# Loop and helix mutations on a minibinder against a DUF2141 domain protein

The target is a DUF2141 domain-containing protein from Undibacterium; DUF means "domain of unknown function". The chain below may be only one domain of it.

Target sequence: MKSIVTLFGAVALGLSLTSGAARAGELSVEVQGLTEMKGNLLVAVFNQKGQWLKQATLNKKTEVTQKVMSVQFDNLPEGEYAVSVFHDLNGNGRLDSNPVGMPIEPYGFSNNAPSNFGPPSYDAAKITLDQAKTVISIRVN

The site combines strand residues, including V43, A44, F86, Y107 and F109, with loops around L53–A56, G93–L95, N98–P103 and S115–P119. It is largely hydrophobic, with positive charge from K54, K60, K61 and R94.

The binder is a 65-residue minibinder: a long N-terminal loop, then three helices.

Starting binder sequence: GPNRGHEDLFNYISPAVIDRMSLAELRRKLRALLALAAKNGGRMSRQERMVRRHLIRRIAELERQ

Structures and outcomes alike are computed, not measured: each mutation's effect is inferred from how favorably a structure prediction model rates the interface. Each trial is compared with the baseline, the best design so far.

## Trial 1: E7M and H54V

Binder E7 sits in the N-terminal loop, where its backbone hydrogen-bonds with the backbone of target L53. Binder H54, on helix 3, rests against target F117. E7M swaps a negative charge for a flexible, hydrophobic side chain; H54V puts a smaller, aliphatic one on the helix.

Predicted affinity is essentially unchanged, so the baseline stays as it was. M7 only grazes L53 and the backbone hydrogen bond is gone, while V54 still sits against F117. Binder N3 also loses its contacts with Q55 and A56. The likely reason for so little change at position 54 is that valine can still offer F117 a hydrophobic surface.

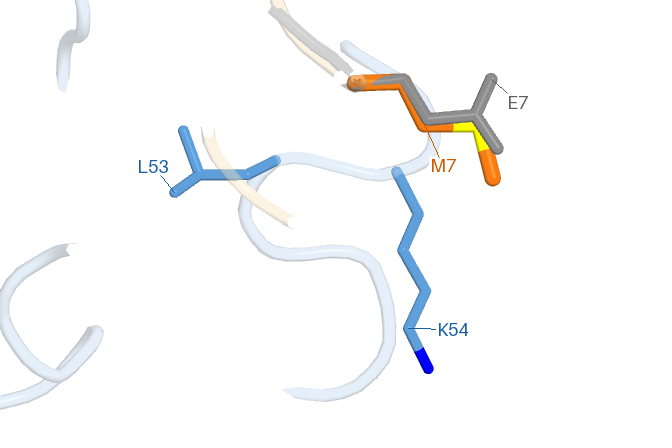
Close-up of E7M, with the old side chain in gray, the new one in orange and the target's L53 and K54 in blue. Dashes in these pictures mark polar contacts in a single prediction; a bond that most other predictions lack is treated as absent in the text.

## Trial 2: L36H

Binder L36 is on helix 2, where it lies against target N98 at the edge of the 98–103 loop. L36H replaces an aliphatic side chain with a polar aromatic ring.

The variant is a poorer predicted binder, and the baseline is kept. H36 still touches N98, so the direct contact survives. The differences are nearby: binder A32 no longer meets P99 and Q47 no longer meets M102, although K29 gains a hydrogen bond to the backbone of V100. Perhaps the bulkier, more polar ring suits this helix position less well than leucine.

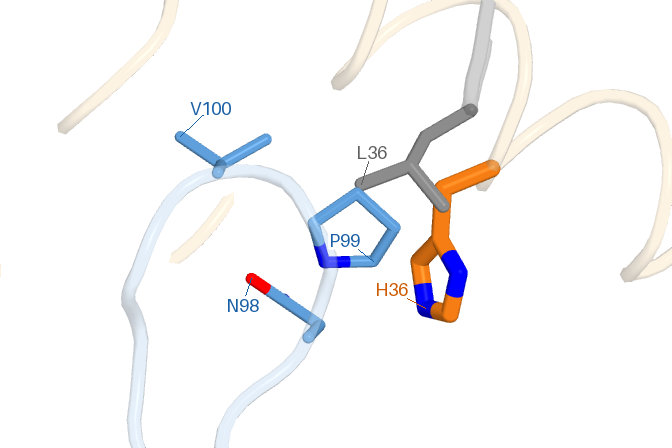
Close-up of L36H, with the target's N98, P99 and V100.

## Trial 3: H6F and I13L

Binder H6 lies over the target strands, touching V43, A44, S84, V85 and F86 and hydrogen-bonding with S84. Binder I13, at the end of the same loop, covers V100, G101 and M102, and its backbone pairs with that of G101. H6F trades a polar ring for a hydrophobic one; I13L moves the branch point of an aliphatic side chain.

Together, these mutations are predicted to destabilize the complex severely, and they are not carried forward. The model no longer places either new residue with confidence, so there are no contacts to interpret. Nothing here shows which mutation is responsible.

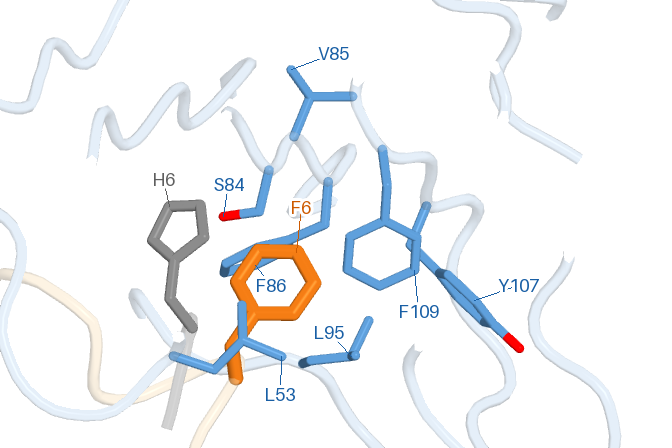
Close-up of H6F, with the target's L53, S84, V85, F86, L95, Y107 and F109.

## Trial 4: N3S, S14G and K29R

Binder N3 touches target Q55 and A56, and its side chain hydrogen-bonds to the backbone of A56. Binder S14, where the loop meets helix 1, lightly brushes F117, G118 and P119. Binder K29, on helix 2, covers V100 and reaches the backbone of P99. The mutations shorten the first side chain, remove the second and replace lysine with arginine, keeping the positive charge.

The triple mutant is a better predicted binder and becomes the new baseline. S3 makes only light contacts around K54–A56 and N59, and G14 still brushes F117 and G118. R29 stays on V100 and now hydrogen-bonds to its backbone. Elsewhere, H6 reaches L42, while Y12 gains M102 but loses its hydrogen bond to the backbone of G118. Arginine's broader hydrogen-bonding group may help at position 29, but the three effects cannot be separated.

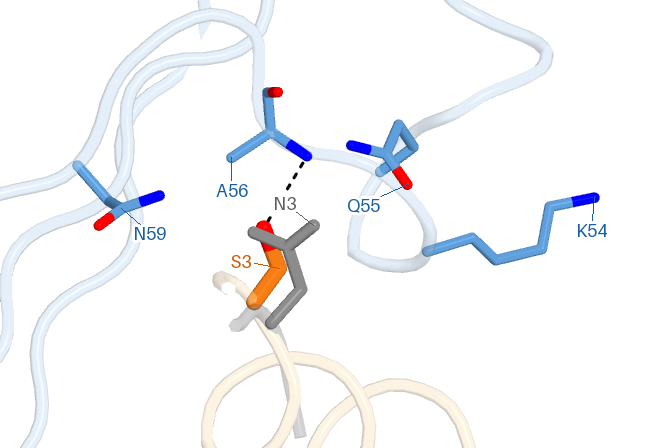
Close-up of N3S, with the target's K54, Q55, A56 and N59.

## Trial 5: H6F and Q47Y

H6F returns, this time with a different partner. In the current baseline, binder H6 spans L42, V43, A44, S84, V85 and F86, with hydrogen bonds to S84 and to the backbone of L42. Binder Q47, on helix 3, touches M102 and N116 and hydrogen-bonds to the backbone of N116. Q47Y replaces its amide with a large aromatic side chain.

Predicted affinity increases, and both mutations join the baseline. F6 gives up the hydrogen bonds but keeps L42, V43, A44, S84 and F86, while Y47 sits on M102 and F117. Binder Y12 regains the backbone of G118 but loses its hydrogen bond with Y107. A plausible reason is that two aromatic side chains suit these largely hydrophobic surfaces, though the pair does not show how much each contributes. F6 is evidently workable here, so it is unlikely to explain trial 3 by itself, though the baseline has also changed.

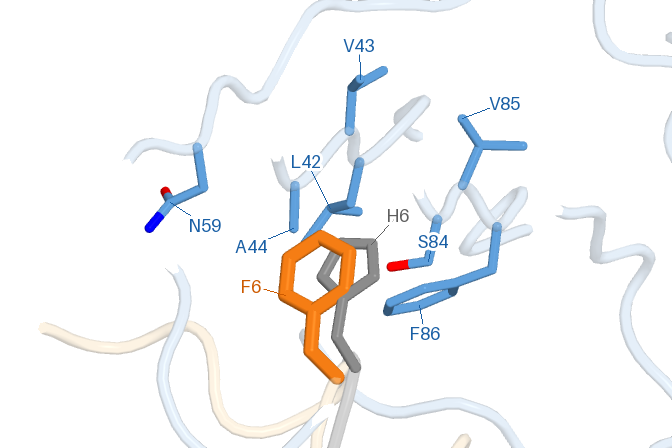
Close-up of H6F, with the target's L42, V43, A44, N59, S84, V85 and F86.

## Trial 6: F10E

Binder F10 is in the N-terminal loop, lying against target L53 and K54. F10E exchanges a large hydrophobic ring for a negatively charged side chain.

The single mutant is expected to be a stronger binder, and E10 enters the baseline. It touches the same two residues, L53 and K54. Binder F6 meanwhile extends onto N59, K60 and K61, giving up F86. The probable benefit is charge: a glutamate beside K54 is better matched than a phenylalanine, even though no salt bridge is modelled.

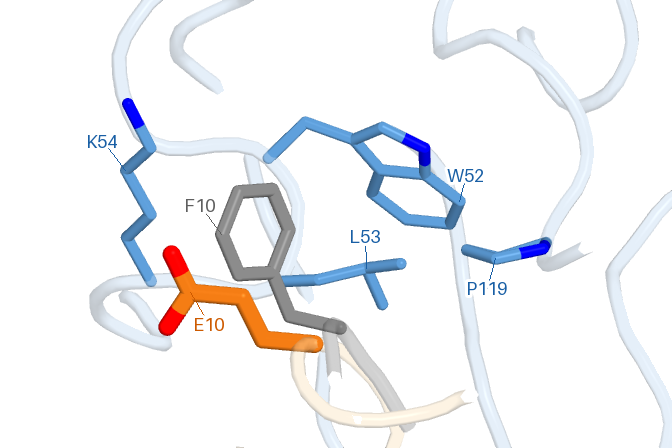
Close-up of F10E, with the target's W52, L53, K54 and P119.

## Trial 7: L9I

Binder L9 sits among F86, L95, Y107 and F109 of the target, a strongly hydrophobic and aromatic setting. L9I keeps the size and hydrophobicity but moves the branch next to the backbone.

This variant is a far poorer predicted binder, and L9 stays. I9 holds on to L95 and F109 and picks up L53, but it loses F86 and Y107. Since only the shape of the side chain differs, the inference is that this pocket is sensitive to shape as well as to hydrophobicity.

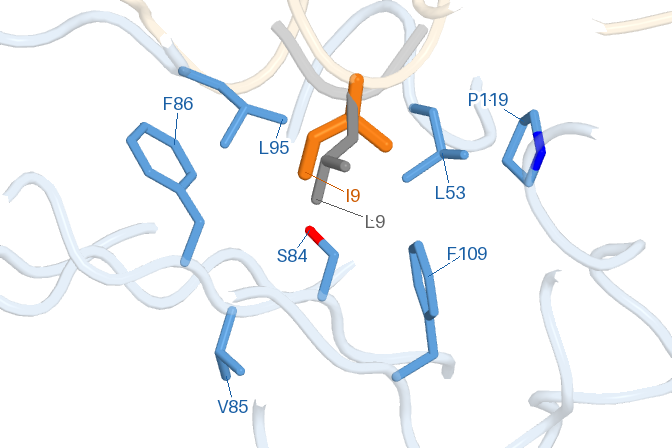
Close-up of L9I, with the target's L53, S84, V85, F86, L95, F109 and P119.

## Trial 8: N11H, P15K and E48S

Binder N11 is a loop residue that just grazes target G101. P15 begins helix 1 and lies on F117, while E48 on helix 3 lies on M102. The mutations introduce a larger ring, a long positive chain and a short polar side chain, respectively.

Predicted affinity decreases sharply, and none of the three is kept. K15 remains against F117, H11 has no steady contact, and S48 merely brushes M102. Binder F6 also loses L42, V43 and K60. Serine's short side chain would account for the weaker contact with M102, but the contacts do not explain so large a drop or assign it to one mutation.

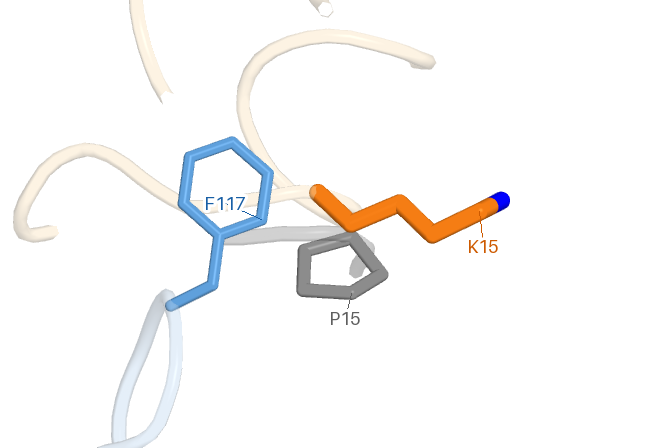
Close-up of P15K, with the target's F117.

## Trial 9: E10S

Binder E10 touches target L53 and K54. E10S removes the charge and most of the side chain's length while leaving it polar.

The mutant is expected to be a much weaker binder, so the baseline keeps E10. S10 still meets L53 but not K54, and F6 loses N59, K60 and K61. New hydrogen bonds, between the backbones of binder G5 and target G93 and from Y12 to the backbone of G118, do not make up for this in the prediction. The result fits the idea that position 10 benefits from a side chain with both reach and negative charge.

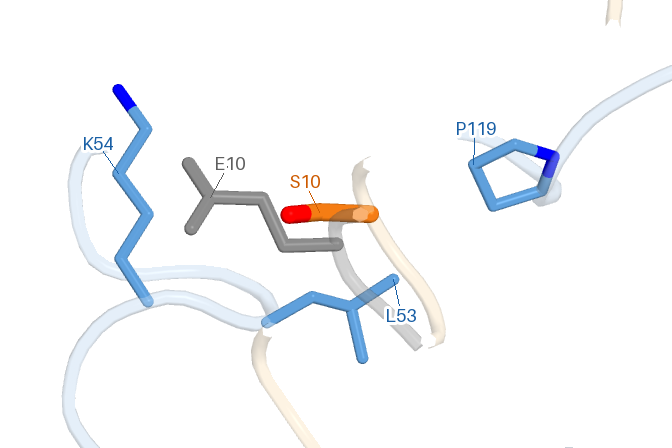
Close-up of E10S, with the target's L53, K54 and P119.

## Trial 10: E7S and R29V

In the current baseline, binder E7 reaches F46, L53, K54 and Q55, and its side chain hydrogen-bonds to the backbone of A56. Binder R29 covers V100 and hydrogen-bonds to its backbone. E7S shortens one charged side chain; R29V replaces the other with a small aliphatic one.

The double mutant is a poorer predicted binder and is not adopted. S7 only skims L53 and K54, while V29 keeps V100 without the hydrogen bond. E10 gains a salt bridge with K54, but F6 lets go of K60 and K61. The likely cost is the loss of both side chains' hydrogen bonds, with no way to tell which matters more.

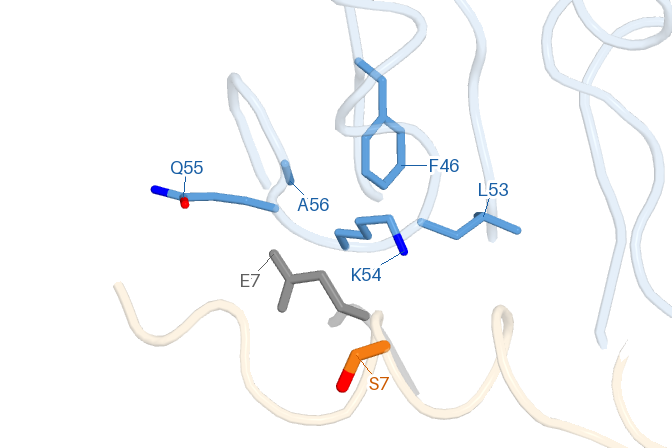
Close-up of E7S, with the target's F46, L53, K54, Q55 and A56.

## Trial 11: E10L and I13F

Binder E10 again starts on L53 and K54, and I13 on V100, G101 and M102, with its backbone paired to that of G101. E10L substitutes a hydrophobic side chain for a charged one, and I13F puts a bulky ring in place of a compact aliphatic group.

The pair is predicted to destabilize the complex severely, and the baseline is unchanged. Neither new residue is placed confidently, so the model offers no contacts to examine. Lost charge at position 10 and added bulk at position 13 are both plausible causes, but they are not separated.

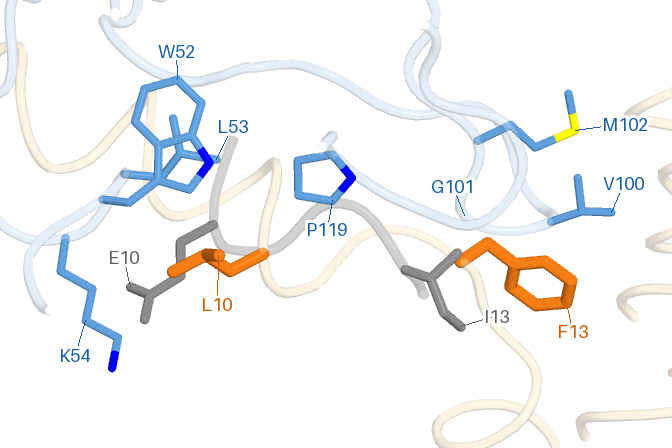
Close-up of I13F and E10L, with the target's W52, L53, K54, V100, G101, M102 and P119.

## Trial 12: M50Q

Binder M50 is on helix 3 and lies against target F117. M50Q keeps a long, flexible side chain but makes its end polar.

The change is predicted to be neutral, and the baseline keeps M50. Q50 maintains the contact with F117, and nothing else at the interface shifts notably. Similar length probably lets glutamine cover the ring much as methionine does.

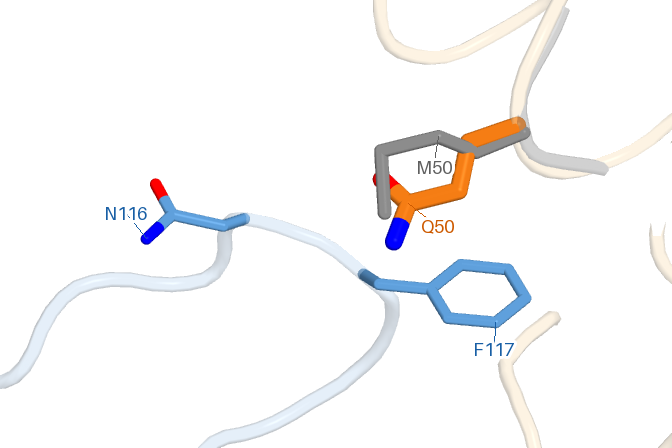
Close-up of M50Q, with the target's N116 and F117.

## Trial 13: E10I and A32F

Binder E10 touches L53 and K54, and A32 on helix 2 touches P99. E10I brings in a branched hydrophobic side chain, while A32F turns a very small residue into a large aromatic one.

Together they make a far weaker predicted binder, and neither is retained. I10 still meets L53 and K54, and F32 even adds V100 to P99. F6, however, moves off N59, K60 and K61 and onto S84, V85 and F86. Lost negative charge at position 10 is a reasonable suspect, but the bulk at position 32 could also contribute.

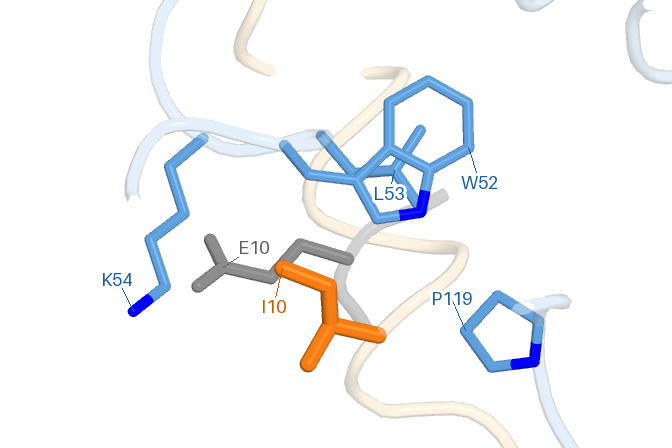
Close-up of E10I, with the target's W52, L53, K54 and P119.

## Trial 14: D8Y, P15W and L33V

Binder D8 forms a salt bridge with target R94, and its side chain hydrogen-bonds to the backbone of L95. P15 lies on F117, and L33 on helix 2 lies on V100. The mutations replace the acid with a neutral aromatic, enlarge the start of helix 1 and trim an aliphatic side chain.

The predicted complex is drastically destabilized, and the baseline stands. None of the three new residues is placed with confidence. Losing the negative charge opposite R94 is a likely contributor, though the other two mutations may matter as well.

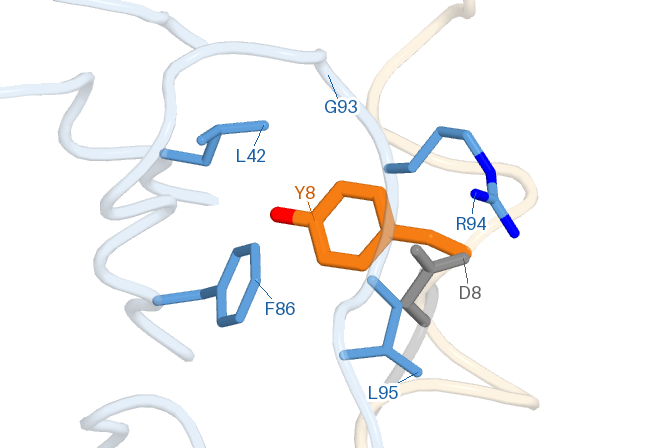
Close-up of D8Y, with the target's L42, F86, G93, R94 and L95.

## Trial 15: L9H and Y47E

Binder L9 occupies the setting of F86, L95, Y107 and F109, and Y47 sits on M102 and F117. L9H introduces a polar ring; Y47E replaces an aromatic side chain with a negatively charged one.

This combination is expected to be a much weaker binder, so both original residues remain. H9 touches only L53, having lost the whole hydrophobic group. E47 does comparatively well, meeting M102, N116 and F117 and hydrogen-bonding to the backbone of G118. The contacts therefore point towards the polar ring at position 9, without proving it.

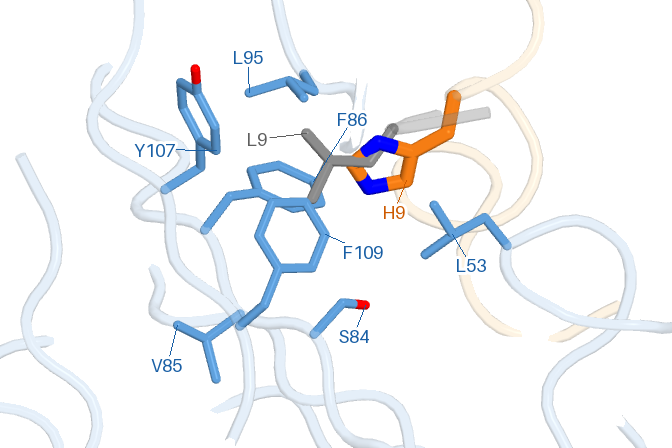
Close-up of L9H, with the target's L53, S84, V85, F86, L95, Y107 and F109.

## Trial 16: G5M

Binder G5, near the start of the loop, passes close to target L42, F86, G93 and R94 with only light contact. G5M adds a long, flexible side chain where there was none.

Predicted affinity falls sharply, and G5 is kept. M5 does find contacts, with L42 and N59, but F6 gives up N59, K60 and K61 for S84 and F86. The added bulk probably displaces its neighbor, so the new contacts come at a price.

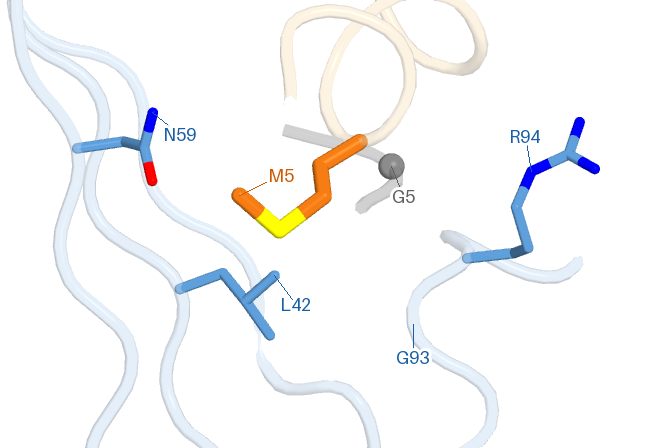
Close-up of G5M, with the target's L42, N59, G93 and R94.

## The best design

The baseline set in trial 6 is the overall best. It carries N3S, H6F, F10E, S14G, K29R and Q47Y, and is a far better predicted binder than the starting design.

Final binder sequence: GPSRGFEDLENYIGPAVIDRMSLAELRRRLRALLALAAKNGGRMSRYERMVRRHLIRRIAELERQ

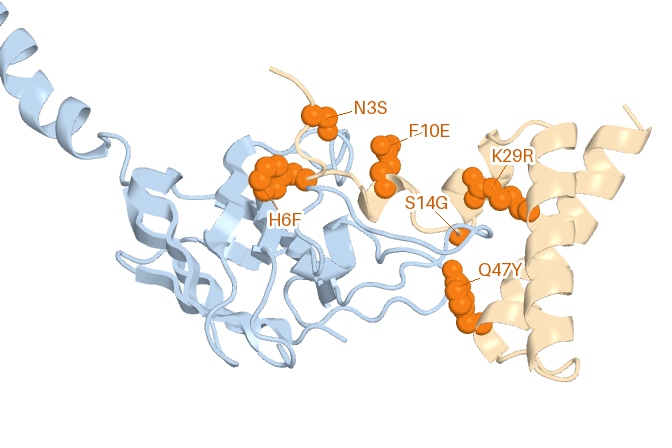
The whole final complex, with the target in pale blue, the binder in pale orange and the side chains that differ from the start as orange spheres.

## What this target wants from a binder

The predictions favor an N-terminal loop that does most of the work, with the helices supporting it. Position 9 needs leucine among F86, L95, Y107 and F109: isoleucine alone is costly, and histidine fares badly in a pair. Position 10 favors glutamate near K54. Phenylalanine and serine are each weaker there on their own, and leucine and isoleucine fail in combinations. Position 5 is best left as glycine, without bulk.

Other preferences are less certain. Phenylalanine at position 6 works alongside Y47, and several weaker variants lose its contacts with N59–K61. Aspartate at position 8 suits R94, and isoleucine at position 13 suits the V100–M102 loop, but their replacements were tried only in combinations. The same holds for arginine at position 29, which reaches the backbone of V100.

On the helices, leucine is favored over histidine at position 36, while position 50 accepts methionine or glutamine against F117. The main things to avoid are polar or reshaped side chains at position 9, loss of the negative charge at position 10, and bulk at position 5. A new contact is not enough if it disturbs the loop around it.